Side-chain replacements in a nanobody against a Pseudodonghicola NUDIX hydrolase

The surface that the nanobody covered on this Pseudodonghicola NUDIX hydrolase consisted mainly of β-strands and their adjoining loops. It combined aliphatic side chains of valine, leucine and isoleucine with charged ones, chiefly arginine. All structures and effects described here were predicted by computation, and none was measured in the laboratory.

Target sequence: MSGKNGKPRKQYGALPFIQVGGKLRVVLITSRTHQNWIFPKGNRVPGRSGADSALQEAREEAGVIGRRWGRMKLRGIVDHPDGKIDLTLYPMRVERLRTSWPEAHQRRRVLVSVCEGEKLLTFKASRRMLRQWAAHFRNLPAEAGGGLSRSRSSQDSRARSGCR

Starting nanobody sequence: QVQLVESGGGLVQAGGSLRLSCAASRSVSKFVYMGWYRQAPGKQRELVADILILGGTSYADSVKGRFTIARDNAKNTAYLQMNSLKPEDTAVYYCNAFELENLDKGLWGQGTQVTVSS

Modelled complex:
Amino acid sequence: MSGKNGKPRKQYGALPFIQVGGKLRVVLITSRTHQNWIFPKGNRVPGRSGADSALQEAREEAGVIGRRWGRMKLRGIVDHPDGKIDLTLYPMRVERLRTSWPEAHQRRRVLVSVCEGEKLLTFKASRRMLRQWAAHFRNLPAEAGGGLSRSRSSQDSRARSGCR
Amino acid sequence: QVQLVESGGGLVQAGGSLRLSCAASRSVSKFVYMGWYRQAPGKQRELVADILILGGTSYADSVKGRFTIARDNAKNTAYLQMNSLKPEDTAVYYCNAFELENLDKGLWGQGTQVTVSS
């Protein structure tokens, strides 16, 4: 159902990502009620910003510890059967993954390539936001100096999953 | 300083088998990612197979059906079983891993030579 005023209810989530094995990868979880594959998200926490609320949801729902990546945010309307959601996602660089976290018993968690994430994500809006962020990330210049380096793979192996 | 140590390389005839191992030089947090790469003389390093603790495995097309990656989570070790070896599999094989509690920097081994004679 939509919010009380007929407007989509607002939610705030993280897009947790990391580059390992030459591939850009994301953390996804299942929703509790319908077992949809989603990014961690929730209502705004009173007294906290949307971005801080998103980082908290990543910690609580997905066991992800990390930092917001820059100032970018992604927005879309999720057409959920129970009502529309006005979702804002904040890209989040994953620094650690916990083996024990508050909602571990209620949700599955995966770390997958962008391509596999697009196949798993239930909602079109979430897939679009992932594509938008992945395109943005691929166009960033390599970091200079003692920062982390980002490599581009010239090889794109999709044989098992059909992903490129 | 933590390093990855590869073992199990050597010389083998075409059609033969080898099993490579990769482990940390000392105790570290569990690896979320472990991958095998190879580099033949004059060629770029290429991914051979990898495995995620929170996901599945993947393989290069050239090794599918012949190579199997596995891991022992208790020992924090990856294995690459290489069957039906061909001369074109000749390369230095490298292990790469990322720690679950420190995903900012990957670890690499120094490599182990695999030579497949015709």

Residues are numbered sequentially along each chain, not by an antibody scheme. In the starting model, nanobody Val32 and Tyr33 of CDR1 and Leu52 of CDR2 covered target Val20, Gly21, Arg25 and Leu111, while nanobody Asp50 formed a salt bridge with that arginine. CDR3 lay along target residues Arg93 to Thr99. Each variant was made from, and compared with, the best design so far, called the baseline.

1. Consider Thr57→Asp and Tyr59→Arg, both in CDR2. Together they were predicted to help binding. Position 57 had no persistent contact with the target before or after, and Arg59 did not keep the glancing contact that Tyr59 had made with target Arg160. Nearby, however, nanobody Leu54 gained packing and a main-chain hydrogen bond with target Leu111. The benefit may therefore have been indirect, arising from the way the loop sat, and it could not be assigned to either replacement. Both entered the baseline.

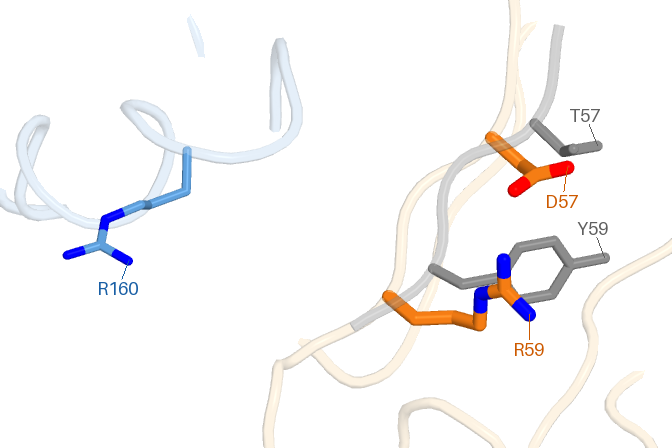
Tyr59→Arg and Thr57→Asp are shown with target Arg160, with old side chains in gray, new ones in orange and target residues in blue. Each close-up shows one of several predicted models, with close polar atoms joined by dashes; the discussion ignores those that don't recur across predictions.

2. Tyr33→Leu, in CDR1, appeared highly detrimental to predicted binding. The tyrosine had rested against target Val20 and Gly21, whereas leucine reached only Val20. The nanobody moved on the surface, and its Leu54 lost contact with target Val110 and Leu111. New contacts from nanobody Leu52 and Glu101 did not compensate. A flat aromatic ring can lie closely over the exposed backbone at a glycine, and the shorter, branched leucine probably could not do the same. Tyr33 was retained.

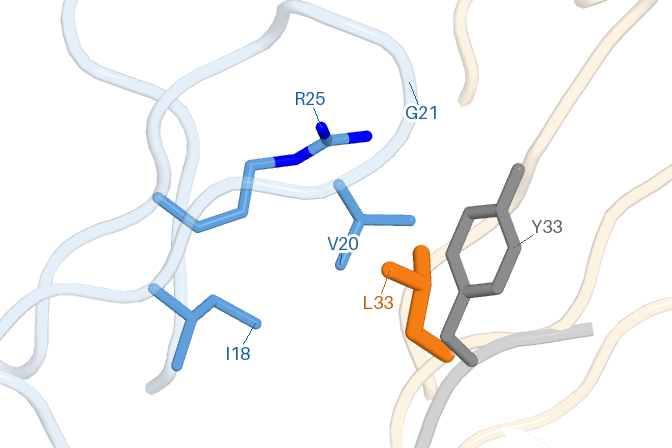
Tyr33→Leu is shown with target Ile18, Val20, Gly21 and Arg25.

3. The computed effect of Lys30→Pro, Asp57→Thr and Asn102→Asp, judged against the baseline, was a reduction in binding. Positions 30 in CDR1 and 57 in CDR2 made no lasting target contact in either form, and position 102 in CDR3 only grazed target Glu95. An aspartate there may have been repelled by the glutamate. Nanobody Leu54 also lost its contacts with target Val110 and Leu111, but the responsible replacement could not be identified. The baseline stood.

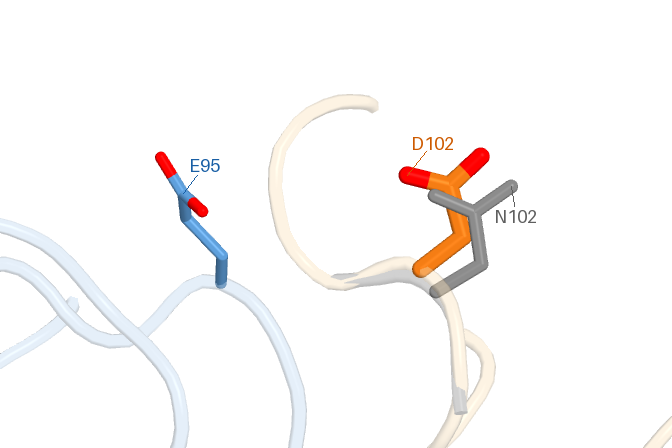
Asn102→Asp is shown with target Glu95.

4. With Lys30→Pro and Val32→Leu in CDR1, predicted binding held steady. Position 30 again stayed out of the interface. The longer Leu32 packed against target Leu97 and Leu111, which valine had only brushed, but nanobody Leu54 lost its contact with target Val110 and its hydrogen bond to Leu111. The gain and the loss may have cancelled. Neither replacement was carried forward.

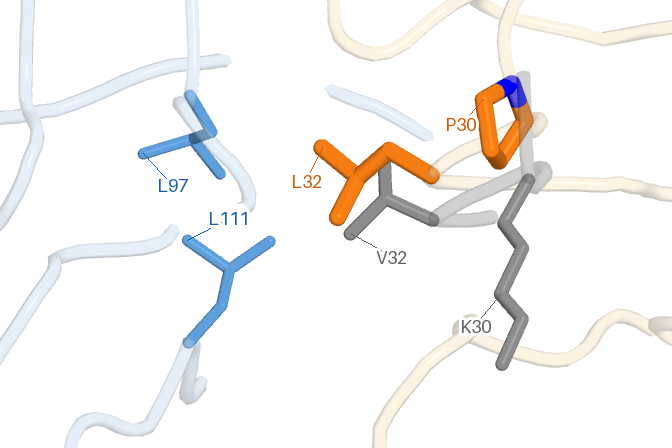
Val32→Leu and Lys30→Pro are shown with target Leu97 and Leu111.

5. Modelled binding strength for the variant with Ser58→Asn, Leu100→Met and Asp104→Asn was higher than for the baseline. Position 58 in CDR2 remained at the fringe of target Lys23. In CDR3, Met100 preserved the main-chain hydrogen bond and packing with target Leu97, and lay against Thr99 instead of Arg98. Asp104 had formed a salt bridge with target Arg93 but sat close to the negative Glu95; the neutral Asn104 hydrogen-bonded to the former and packed against the latter. Nanobody Leu103 also gained contact with target Val94. Relief of charge repulsion was a plausible contribution, although it was not isolated. All three replacements joined the baseline.

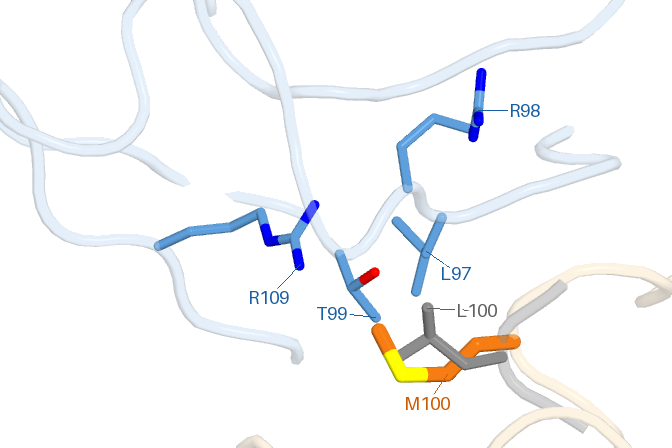
Leu100→Met is shown with target Leu97, Arg98, Thr99 and Arg109.

6. Take Leu103→Gln, in CDR3. It was predicted to hurt binding severely. The leucine had nestled against target Ile18 and the stretch from Val94 to Leu97, with its main chain hydrogen-bonded to that of Glu95. Glutamine kept only the Ile18 contact, and the neighboring nanobody Asn104 came away from target Glu95. A polar amide is costly to bury against nonpolar atoms, which probably explained why this part of the loop loosened. Leu103 stayed.

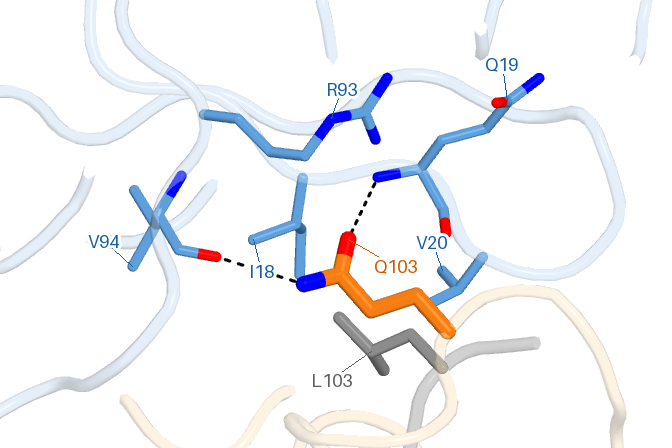
Leu103→Gln is shown with target Ile18, Gln19, Val20, Arg93 and Val94, with the earlier nanobody superimposed on the new pose.

7. Leu54→Ser, in CDR2, appeared beneficial to binding in the model. Leucine had packed against target Val110 and Leu111 and made a main-chain hydrogen bond with the latter. Serine gave up the Leu111 packing but still touched Val110 and hydrogen-bonded to the Leu111 backbone. The nanobody resettled, bringing its Val32 against target Leu111 and its Leu52 against target Val112. A small polar residue may have suited the strand backbone while letting nearby hydrophobic groups approach. Ser54 became part of the baseline.

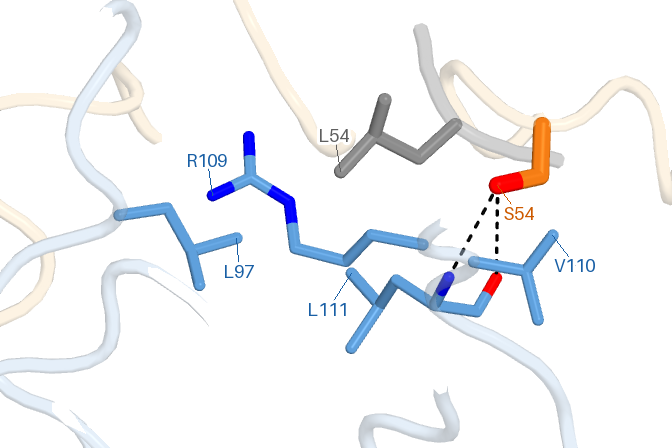
Leu54→Ser is shown with target Leu97, Arg109, Val110 and Leu111.

8. The effect of Asp57→Ser on predicted binding, relative to the baseline, was neutral. By this stage Asp57 in CDR2 formed a salt bridge with target Arg160, whereas serine made no stable contact. The bridge between nanobody Glu101 and target Arg96 disappeared as well. Both ion pairs seemed dispensable, as is common where water competes for charged groups. The baseline kept Asp57.

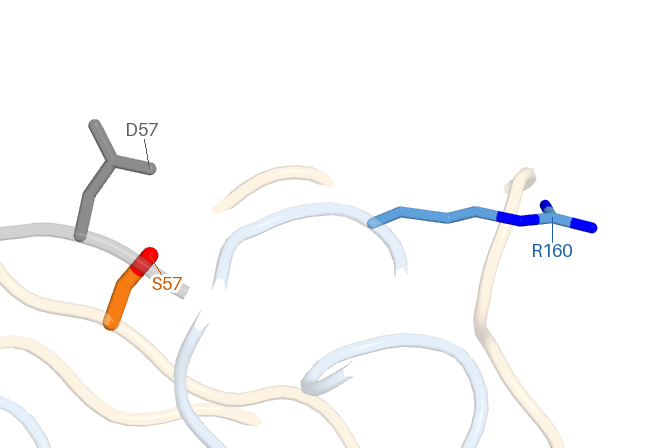
Asp57→Ser is shown with target Arg160.

9. With Arg59→Tyr in CDR2 and Glu101→Tyr in CDR3, computed binding stayed about the same. Restoring Tyr59 removed the contact with target Arg160, and with it a close approach of positive charges. Tyr101 exchanged the salt bridge to target Arg96 for packing and a hydrogen bond with Thr99. Either these trades balanced or the positions mattered little, and the variant was not adopted.

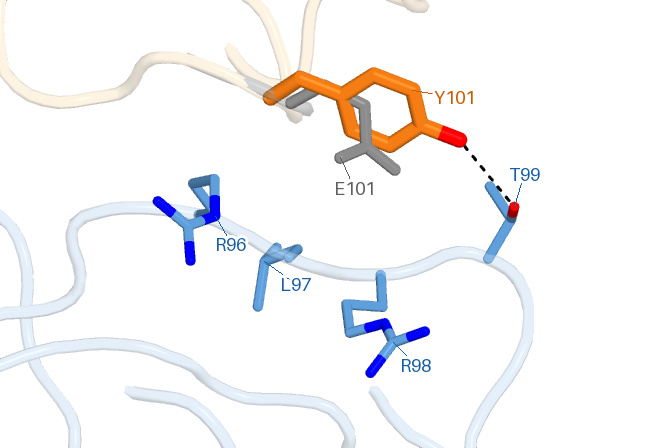
Glu101→Tyr is shown with target Arg96, Leu97, Arg98 and Thr99.

10. Predicted binding strength for the Leu103→Gly variant was far lower than for the baseline. Without a side chain, this CDR3 residue only skimmed target Glu95 and Arg96, losing both its broad packing and its hydrogen bonds to Arg93 and Glu95. The pose changed, and nanobody Glu101 and Asn104 lost their contacts. Together with the glutamine result, this suggested that leucine supplied nonpolar bulk that anchored the surrounding loop. It was again retained.

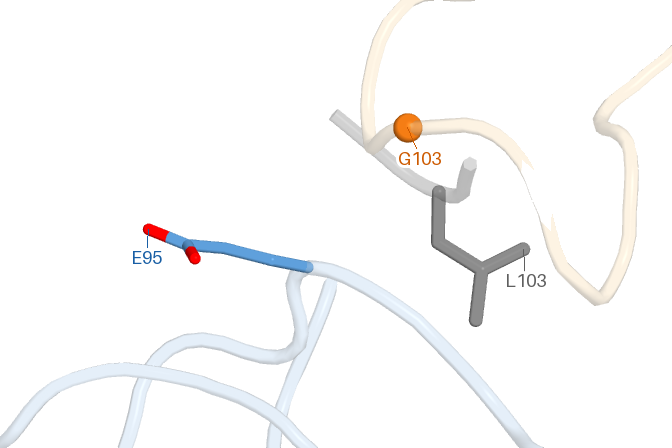
Leu103→Gly is shown with target Glu95, with the earlier nanobody overlaid on the new pose.

11. Consider next Asp50→Leu and Leu52→Arg in CDR2, combined with Leu103→Ile in CDR3. They were predicted to harm binding greatly. The nanobody could not be placed reliably, so its new contacts were unknown. In the baseline, Asp50 paired with target Arg25, and Leu52 lay against Arg25, Leu111 and Val112. Removing the acid while adding a positive charge beside that arginine was probably unfavorable, and β-branched isoleucine may have fitted differently at position 103. These effects could not be separated, and none of the replacements was kept.

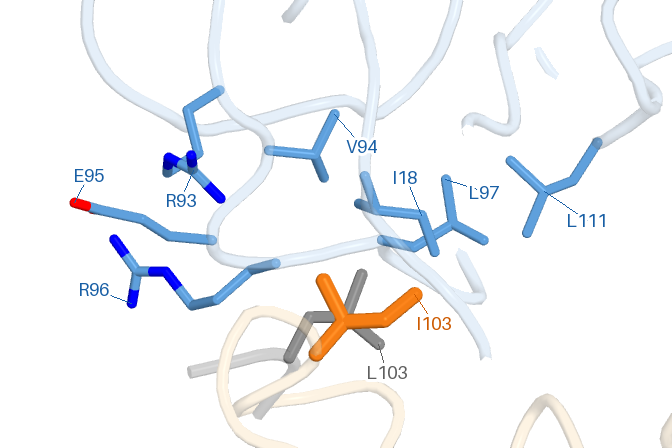
Leu103→Ile is shown with target Ile18, Arg93 to Leu97, and Leu111.

12. The CDR2 pair Asp50→Arg and Ser54→Trp appeared strongly detrimental to modelled binding. Reversing the charge at position 50 broke the salt bridge with target Arg25 and placed arginine against the similarly charged Lys23. Trp54 packed against target Leu97 and Leu111 but lacked serine's hydrogen bond. As the nanobody shifted, its Val32 and Leu52 lost their hydrophobic partners. Charge mismatch, added bulk or both could have been responsible. The baseline was unchanged.

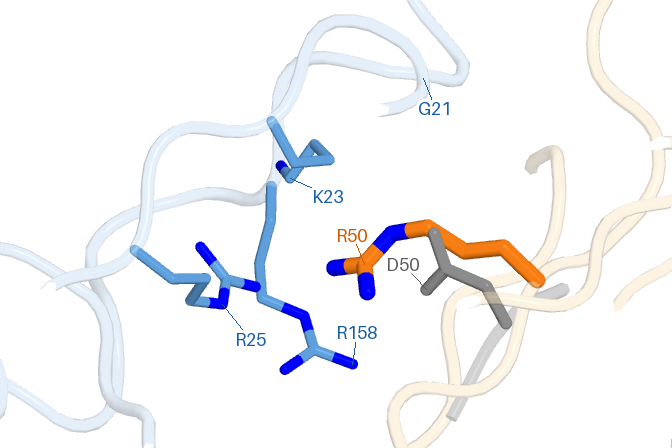
Asp50→Arg is shown with target Gly21, Lys23, Arg25 and Arg158.

13. The predicted effect of Leu52→Gly, Ser54→Gly and Arg59→Phe, all in CDR2, was a large reduction in binding. The glycines made only marginal contact with target Arg109 to Leu111, where the original residues had supplied packing and a hydrogen bond. Phe59 did not engage target Arg160, and in the altered pose nanobody Leu103 lost contact with target Leu97. Because an aromatic residue at position 59 had been tolerated in variant 9, the glycines were the likelier cause, through lost surface or greater flexibility. The variant was set aside.

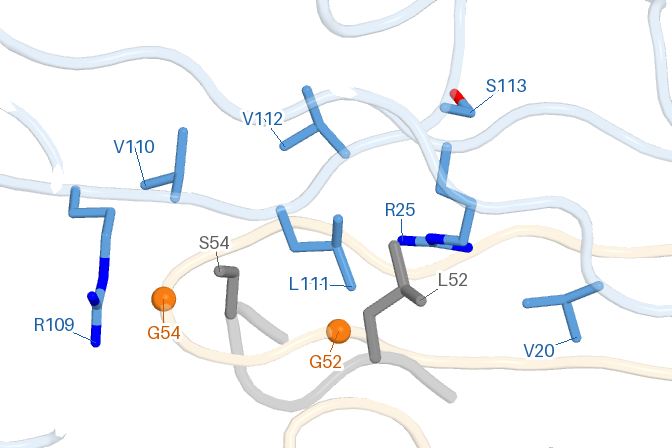
Leu52→Gly and Ser54→Gly are shown with target Val20, Arg25 and Arg109 to Ser113.

14. With Tyr33→Phe in CDR1 and Asn58→Trp and Arg59→Lys in CDR2, predicted binding weakened. Phe33 still covered target Val20 and Gly21. Trp58 packed against target Lys23 and Ser157, more contact than asparagine had made, while Lys59 left target Arg160 and only brushed Ser157. The shifted pose also brought nanobody Leu47 onto target Gly21 and gave Asp50 a salt bridge with target Lys23. These contacts did not readily explain the decline. The baseline stood.

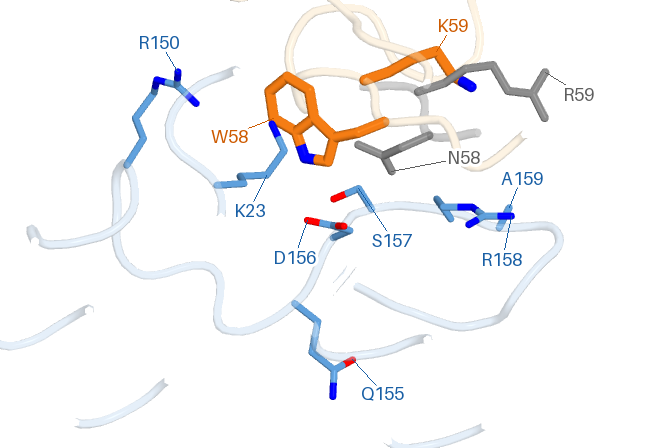
Asn58→Trp and Arg59→Lys are shown with target Lys23, Arg150 and Gln155 to Ala159.

15. Computed binding strength for the variant carrying Tyr33→Ile, Asn58→Lys and Leu103→Ala, one in each CDR, fell far below that of the baseline. No dependable arrangement of the complex emerged. The variant lacked both the ring that had covered target Val20 and Gly21 and most of the side chain that had lain against target Ile18 and Val94 to Leu97. The result agreed with the single replacements at positions 33 and 103, although a lysine near target Lys23 might also have contributed. Nothing was carried forward.

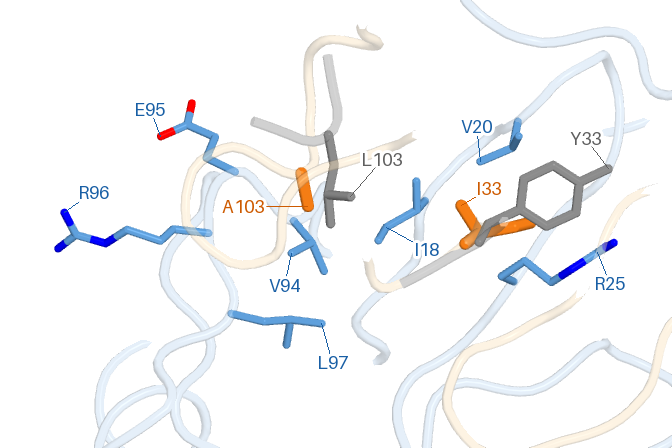
Leu103→Ala and Tyr33→Ile are shown with target Ile18, Val20, Arg25 and Val94 to Leu97.

16. Take Asp50→Glu in CDR2 with Asn104→Thr in CDR3. This pair was predicted to hurt binding. Glu50 maintained the salt bridge with target Arg25, and Thr104 still touched target Glu95. The nanobody nevertheless moved, separating its Leu52 from target Leu111 and Val112 and its Leu103 from target Val94. The longer acid may have preserved its ion pair at the expense of nearby packing, though a role for threonine was not excluded. Asp50 and Asn104 remained.

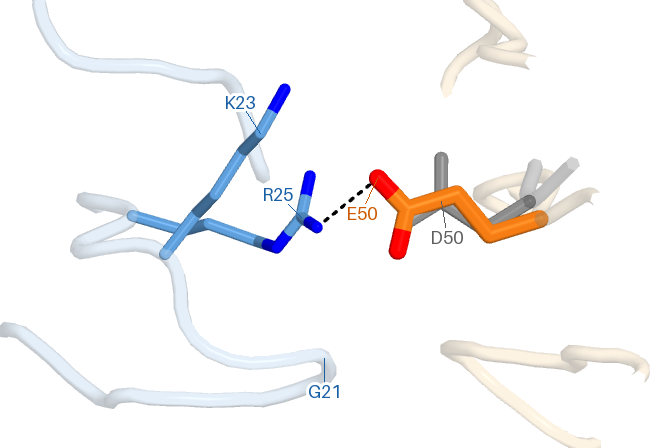
Asp50→Glu is shown with target Gly21, Lys23 and Arg25.

17. Ser54→Asn in CDR2 with Asn104→Leu in CDR3 appeared inconsequential for predicted binding. Despite a change of pose and the loss of packing against target Val110, Asn54 kept a hydrogen bond to the backbone of target Leu111. Leu104 lay against target Glu95 as asparagine had. Both positions thus seemed to accept alternatives that preserved these interactions. The baseline was retained.

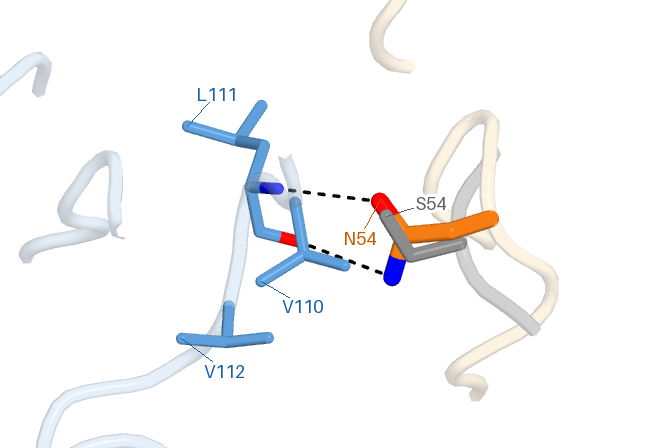
Ser54→Asn is shown with target Val110, Leu111 and Val112.

The best design overall was variant 7, which carried Leu54→Ser, Thr57→Asp, Ser58→Asn, Tyr59→Arg, Leu100→Met and Asp104→Asn. It was predicted to bind far better than the starting nanobody, and its interface was modelled with confidence.

Final nanobody sequence: QVQLVESGGGLVQAGGSLRLSCAASRSVSKFVYMGWYRQAPGKQRELVADILISGGDNRADSVKGRFTIARDNAKNTAYLQMNSLKPEDTAVYYCNAFEMENLNKGLWGQGTQVTVSS

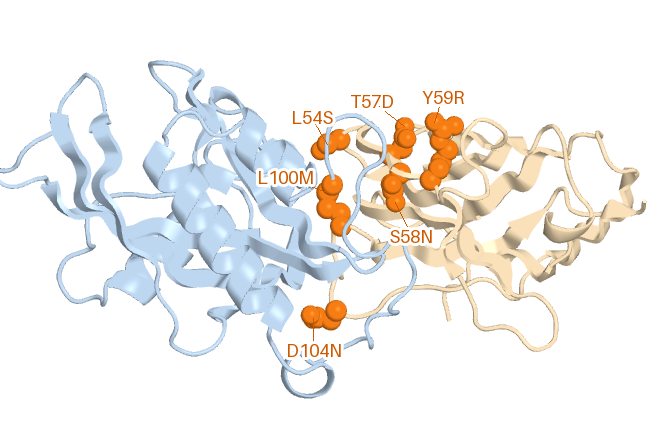
The whole final complex is shown with the target in pale blue, the nanobody in pale orange and the side chains that differ from the start as orange spheres.

For this target, the predictions favored a binder with leucine at position 103, seated against target Ile18 and Val94 to Leu97, and tyrosine at position 33 over target Val20 and Gly21. Single replacements supported both preferences, as they did serine over leucine at position 54, where a small polar residue could hydrogen-bond to the backbone of target Leu111. Combined replacements pointed less directly to a short acid at position 50 facing target Arg25, a hydrophobic residue at 52 against target Leu111 and Val112, and an uncharged residue at 104 beside target Glu95. Position 100 held its main-chain bond to target Leu97 as either leucine or methionine, and positions 57, 59 and 101 allowed some latitude. The predictions disfavored a polar or very small residue at 103 and loss of the ring at 33, along with combinations that put positive charge at 50 or 52, tryptophan at 54, or glycines at 52 and 54.